# Mutating a nanobody against a DUF7660 protein

The target is a DUF7660 domain-containing protein from Bacteroidota.

Target sequence: MTRKEFIEFIKEFRNDLENNKSEWENQTLENFLEAMERYTEDIQGYYDNFDFKMNADEPSWENFMNILIGSSIYE

Starting nanobody, numbered sequentially along the chain: EVQLLESGGGEVQPGGSLRLSCAASGFISVRSLMSWYRQAPGKQREWVSHIISEGQTNYAESVKGRFTISRDNAKNTLYLQMSSLRAEDTAVYYCARSFLGKPGAVDVWGQGTLVTVKP

Folding the sequences together gives this model.
């Protein structure tokens, strides 16, 4: 994934918040950041469970995108 | 509420190809983990493939190299391109939505489309 592709994801992610807010578990900055902390701790377990061959300890645009996605829904 | 409807199933000879489509009645979020499952007669439903985004895809070992999953968020559509079909691929194929950061099962199931690979 390139930086340009990540920027396009961010545009789509913002649009999703505006148009599908009721599907977001974490709708405030405070809730989102709290969920981000917890999900970032747990994300390797989700990669392993879904059999993604990804290492959460390696910085990448893919890892960052997936952390943002999970932060919107993680309870 | 999102509803999912599969199409593109049918009868095909061994070695043939089919393209399945899954149309959503509502918005397919960029946040969604989209999947294909299948269920052969008398068997448990099994996972086939899933996709988060282009380049973040996975496949069951039995279909790896023969099936390609893709999605077009602008059209709210998920695809499964199937090639080199075999008799064991005969099943009802289901489209499904889930979320990477949400524990548990599929959130929305499609109705299914039958794929028959003739002997």
């Amino acid at each position: 994934m390139t930086r340009k592709e990540f920027i396009e994801f961010i545009k789509e992610f913002r649009n999703d918040l505006e148009n599908n807010k009721s599907e977001w578990e974490n709708q405030t900055l405070e809730n989102f950041l709290e969920a981000m902390e917890r999900y970032t701790e747990d994300i390797q377990g989700y990669y392993d469970n879904f059999d993604f061959k990804m290492n959460a300890d390696e910085p990448s645009w893919e890892n960052f995108m997936n952390i943002l996605i999970g932060s919107s829904i993680y309870e | 509420e999102v509803q999912l409807l599969e199409s593109g199933g049918g009868e095909v000879q061994p070695g043939g190809s089919l393209r399945l489509s899954c149309a959503a009645s509502g918005f397919i979020s960029v946040r969604s983990l989209m999947s294909w499952y299948r269920q052969a007669p008398g068997k448990q439903r099994e996972w086939v493939s899933h996709i988060i985004s282009e380049g973040q895809t996975n496949y069951a070992e039995s279909v790896k190299g023969r099936f390609t999953i893709s999605r077009d968020n602008a059209k709210n559509t998920l695809y499964l391109q199937m090639s080199s079909l075999r008799a064991e691929d005969t099943a009802v194929y289901y489209c499904a939505r889930s979320f990477l950061g949400k524990p548990g099962a599929v959130d929305v199931w499609g109705q299914g489309t039958l794929v028959t690979v003739k002997p």

All structures and binding outcomes here are computed predictions, not measurements.

1. What happens when the binder takes V30→I, in CDR1 against target F9, E12 and F13, together with K102→Q, in CDR3 against target I73? Predicted affinity is lower than for the starting design. The variant cannot be placed reliably on the target, so there are no contacts to show whether the extra bulk or the lost charge matters.

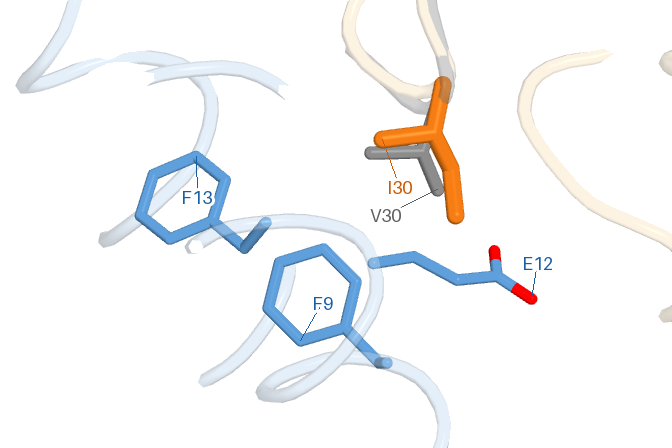
V30→I beside target F9, E12 and F13, with the old side chain gray, the new one orange and the target's residues blue. Each close-up shows one of several predicted models, with close polar atoms joined by dashes; the description keeps to bonds found in a majority of the models.

2. Binder G101 only grazes target Y39, Y46, G70, I73 and Y74, while its neighbour K102 rests on I73, so what do G101→Y and K102→E do? They lower predicted affinity, and no dependable binding position emerges. A ring in place of glycine may crowd the loop, and glutamate may suit this acidic target poorly.

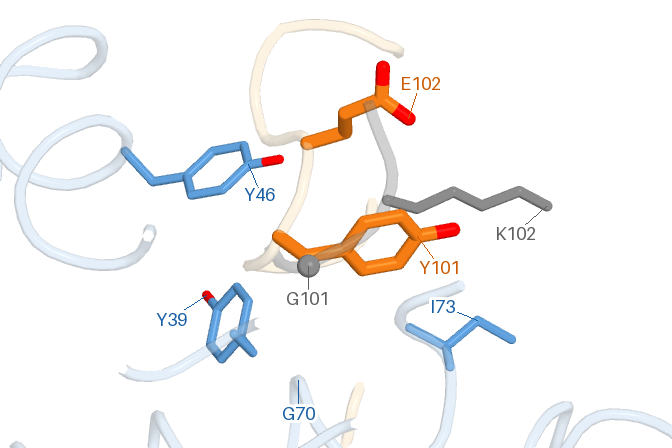
G101→Y and K102→E with target Y39, Y46, G70 and I73.

3. How does the binder fare with G101→M at that same glancing contact, plus I52→T where CDR2 leans on target F52? Predicted affinity is far lower, and the complex is too uncertain to read. Threonine offers an aromatic ring less nonpolar surface than isoleucine does, and methionine needs more room than glycine, so either could contribute.

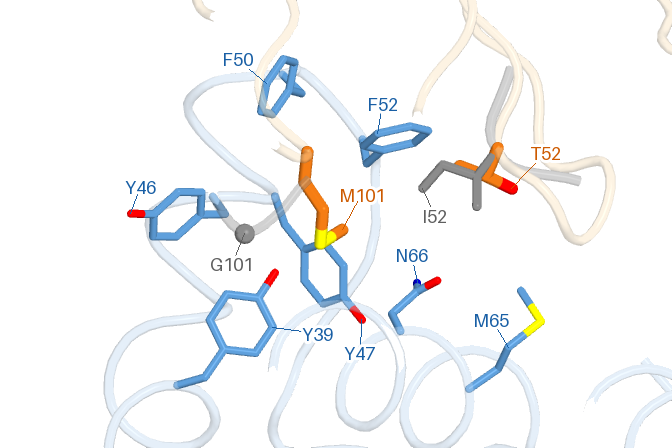
G101→M and I52→T, laid onto the earlier design's pose, near target Y39, Y46, F50 and F52.

4. Binder R97 forms a salt bridge with target E23, and binder L100 lies against target F50 and N66; what follows from R97→Q and L100→I? The result is lower predicted affinity. Q97 finds no lasting partner, I100 touches target Y46 and I69 instead, and binder S53 meets target M65. The new packing probably fails to repay the loss of the charge pair and the leucine's fit.

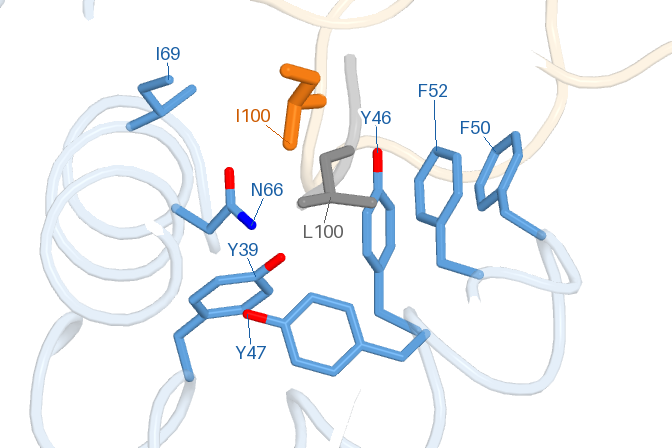
L100→I among target Y46, F50, N66 and I69.

5. What if the binder combines I52→T at target F52, S53→M where serine just brushes target M65, and L100→N at target F50 and N66? Predicted affinity comes out far lower, with no trustworthy arrangement of the two proteins. Putting polar groups against aromatic rings is a plausible cost, though the methionine's share is unknown.

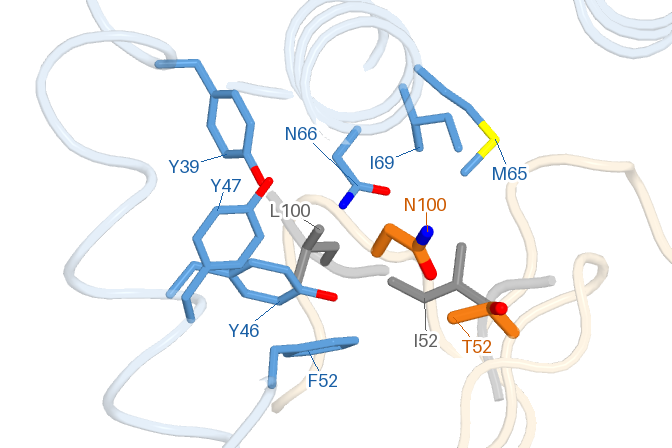
L100→N and I52→T with target Y46, F52, M65 and N66.

6. Binder Q56 touches target E62 and hydrogen-bonds to N66, so what comes of Q56→R alongside L100→Q, at the leucine bordering target F50 and N66? This pair has lower predicted affinity. R56 makes a salt bridge with target E62, bonds to the F52 backbone and touches F52 and M54, while Q100 bonds to target N66 and touches I69. However, binder L33, H50 and residue 100 lose interactions with target F50, and binder E54 sits near the like-charged target E62. These costs may outweigh the new polar bonds.

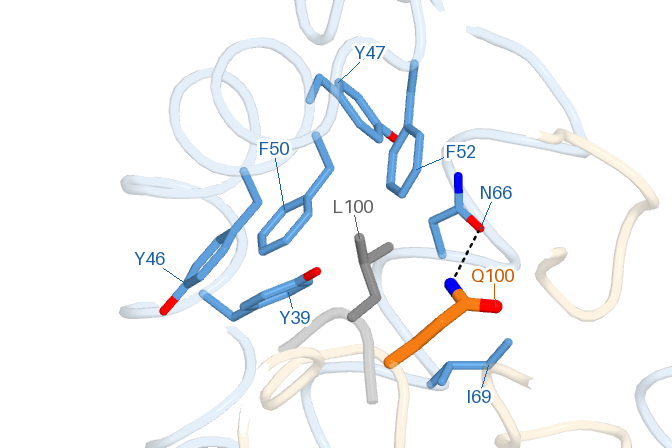
L100→Q near target F50, F52, N66 and I69.

7. How about Q56→E, beside target E62 and N66, with A105→E, at a binder position that has no regular partner? Predicted affinity is lower, and the starting sequence remains the best design so far. No reliable contacts explain the result, although added negative charge could be a burden near so acidic a target.

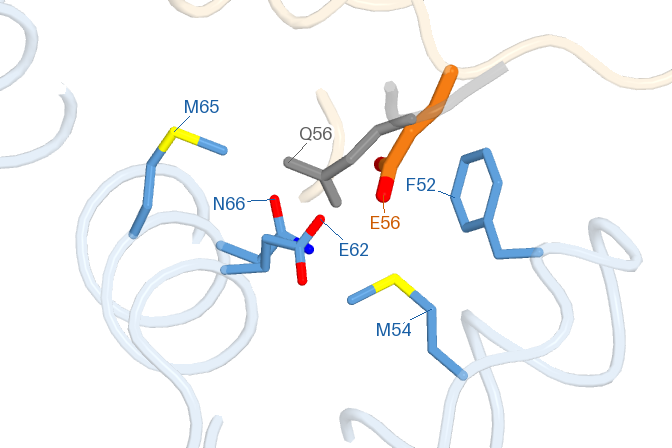
Q56→E with target F52, M54, E62, M65 and N66.

8. What if Q56→E, at the same contact with target E62 and N66, comes instead with G55→F and S98→A, where neither binder residue steadily touches the target? Predicted affinity is far higher, and all three mutations are carried forward. F55 lies across target M1, E5, E8 and F9, A98 meets target F50, and E56 keeps the glutamine's contacts while adding target M65. Binder V30 also gains target D16, though binder H50 and N58 let go of target F50. The newly buried ring is an attractive explanation, especially as Q56→E also appeared in a losing pair, but no mutation is tested alone.

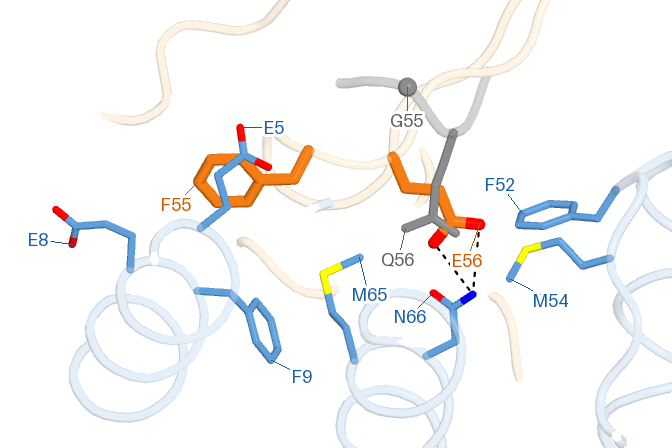
Q56→E and G55→F with target E5, E8, F9, M65 and N66.

9. Binder V30 now touches target F9, E12, F13 and D16, binder H50 touches target F52, and binder F55 covers the start of the target chain; what do V30→T, H50→V and F55→Y bring? Against the best design so far, predicted affinity is far lower. The binder shifts, and T30 retains only target F9. V50 still reaches target F52, while Y55 hydrogen-bonds to target E5 and touches E62 but leaves E8 and F9. The added hydroxyls may disturb nonpolar packing, though the shift makes causes hard to separate.

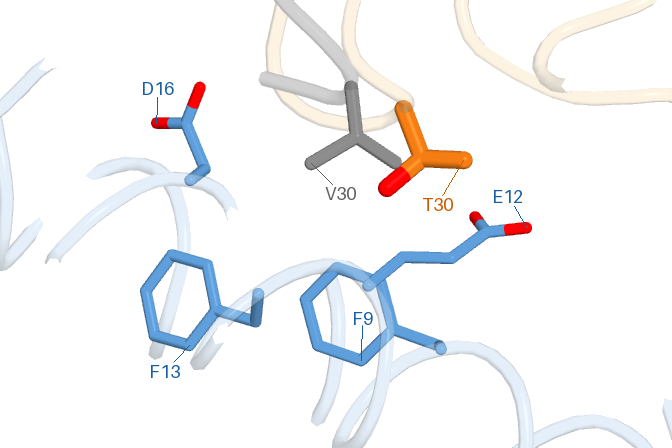
V30→T beside target F9, E12, F13 and D16.

10. In the best design so far, binder K102 pairs with target E25 and touches I73, while binder A105 has no stable contact, so where do K102→R and A105→G lead? They give higher predicted affinity, and both are kept. R102 holds the E25 salt bridge without the I73 contact, G105 skims target F50, and binder framework residue W47 reaches target D51. Arginine's broad charged group may suit the glutamate, or glycine may let the loop settle; the contacts do not decide it.

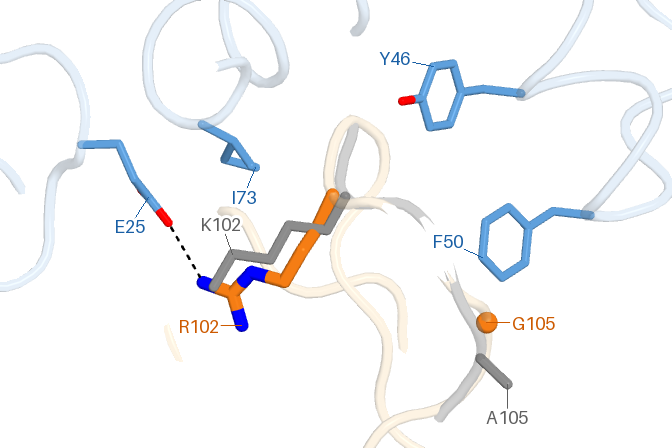
K102→R and A105→G with target E25, Y46, F50 and I73.

11. What is the effect of V30→Y, facing target F9, E12, F13 and D16, together with H50→F, facing target F52? Predicted affinity is lower. Y30 keeps F9 and E12 and bonds to D16 through its backbone, but loses F13. The binder's new phenylalanine still touches target F52, while binder W47 parts from target D51. Tyrosine may be too large to lie along this helix as valine does.

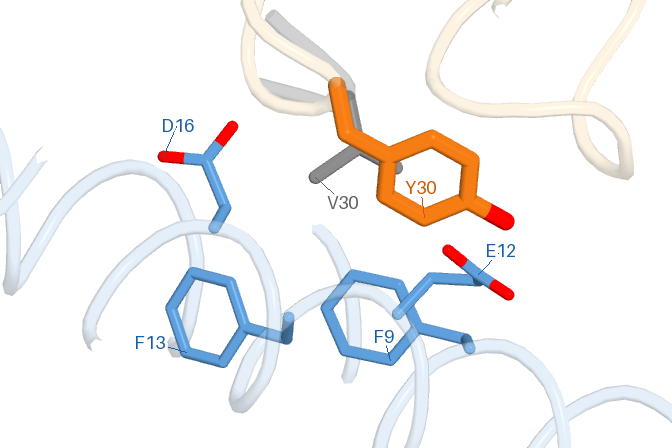
V30→Y against target F9, E12, F13 and D16.

12. Binder A98 touches target F50, binder F99 rests on target I73, and binder R102 pairs with target E25; what happens with A98→S, F99→L and R102→K? Far lower predicted affinity follows. S98 and L99 keep the same partners, and K102 trades E25 for I73. In CDR1, S29 and R31 lose hydrogen bonds to target D16 and the E23 backbone respectively, and V30 leaves target F13. This suggests that changes in CDR3 can loosen a neighbouring loop.

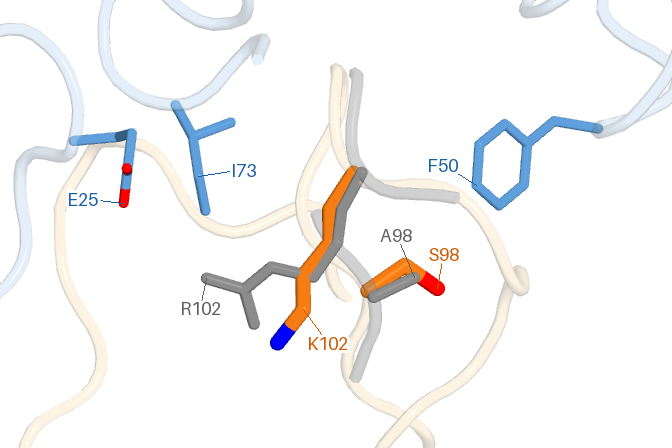
R102→K and A98→S with target E25, F50 and I73.

13. What about S53→G, where the binder's serine now meets target F9, and G101→P, where its glycine skirts target Y39, Y46, I73 and Y74? Predicted affinity ends up far lower. P101 presses on target Y39, G70 and I73, but G53 has no steady partner, binder V30 loses target F13 and D16, and binder R31 loses a salt bridge to target E25. Every replacement of G101 has been part of a losing variant, which hints that the loop needs glycine's small size or flexibility.

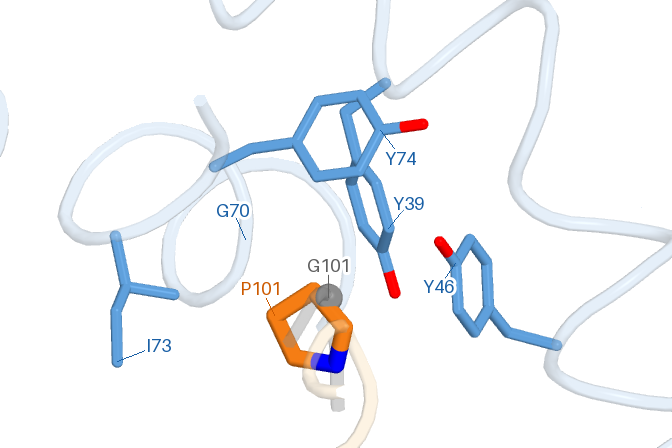
G101→P among target Y39, Y46, G70, I73 and Y74.

14. Binder F27 lies against target N20, and binder T57 makes no consistent contact, so how do F27→R and T57→A turn out? Predicted affinity is higher, making this the best design so far. R27 forms salt bridges with target D16 and E23 and hydrogen-bonds to N20, while A57 remains without a partner. The backbone of binder G101 gains a bond to target Y46, though binder S29 loses its bond to target D16. Matching a positive side chain to an acidic patch is the likeliest benefit, but an indirect effect of A57 cannot be excluded.

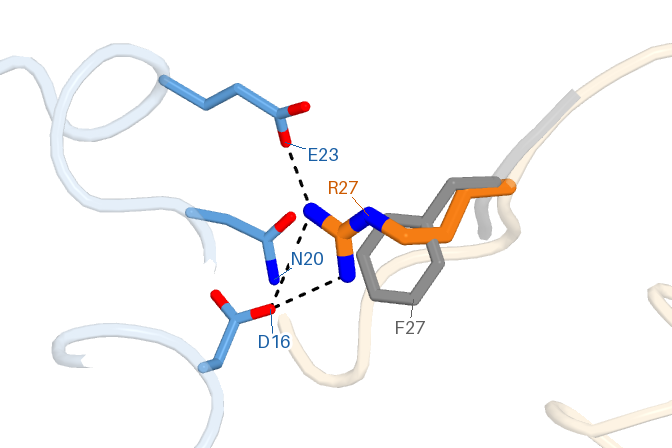
F27→R with target D16, N20 and E23.

15. What results from V30→N, against target F9, E12, F13 and D16, and E54→N, where the binder's glutamate sits near the similarly charged target E12? Predicted affinity is about the same, and neither mutation is kept. N30 bonds to the E12 backbone and touches D16 but gives up the phenylalanines, while N54 hardly reaches E12. Relief of repulsion and the new hydrogen bond may offset the lost packing.

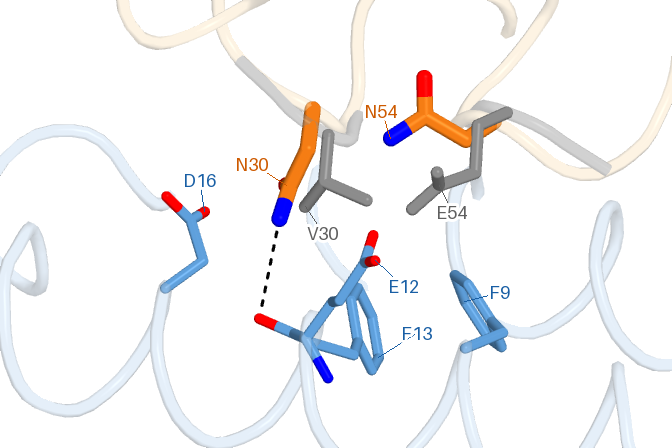
V30→N and E54→N beside target F9, E12, F13 and D16.

16. Binder R31 lies on target F13, W24 and I73, pairs with D16 and E25, and bonds to S72 and the E23 backbone. What does R31→H do when joined by F99→W, at target I73, and V106→A, which has no steady contact? The variant has lower predicted affinity. H31 hydrogen-bonds to target D16, W24 and S72 but lacks the salt bridges and the F13 contact. W99 stays on I73, A106 gains no partner, and binder V30 loses target F9 and E12. A shorter, mostly neutral histidine probably cannot replace arginine's reach and charge.

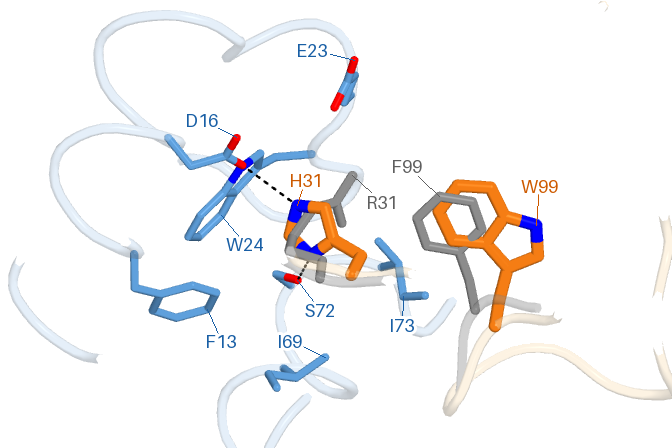
R31→H and F99→W with target F13, D16, E23, W24, S72 and I73.

The best design overall comes from trial 14 and has far higher predicted affinity than the start. It carries F27→R, G55→F, Q56→E, T57→A, S98→A, K102→R and A105→G.

Final sequence: EVQLLESGGGEVQPGGSLRLSCAASGRISVRSLMSWYRQAPGKQREWVSHIISEFEANYAESVKGRFTISRDNAKNTLYLQMSSLRAEDTAVYYCARAFLGRPGGVDVWGQGTLVTVKP

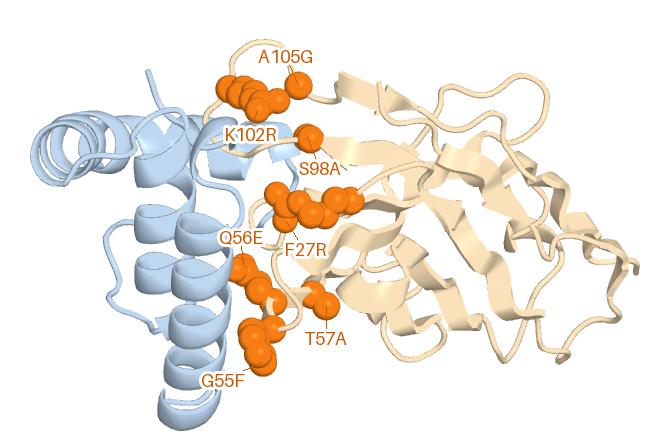
The whole final complex, with the target pale blue, the binder pale orange and the side chains that differ from the start as orange spheres.

What, then, does this target want from a binder? The mutations came in groups, so the preference at any one position is an inference. The predictions favor long, positive side chains at the acidic patch of target D16, E23 and E25, supplied by binder R27, R31 and R102. They also favor nonpolar packing on the target's aromatic and aliphatic residues: binder F55 and V30 around target F9, binder L33, I52, A98 and L100 around target F50 and F52, and binder F99 on target I73. Binder E56 preserves a hydrogen bond to target N66, and glycine at binder position 101 offers its backbone to target Y46.

The predictions argue against replacing that glycine, putting polar residues at binder positions 52 and 100, enlarging residue 30, or removing positive charge at 31, 97 or 102. They also caution against judging a mutation by its new contacts alone, since several variants gain a bond at the mutated site while losing contacts elsewhere, and their predicted affinity is lower.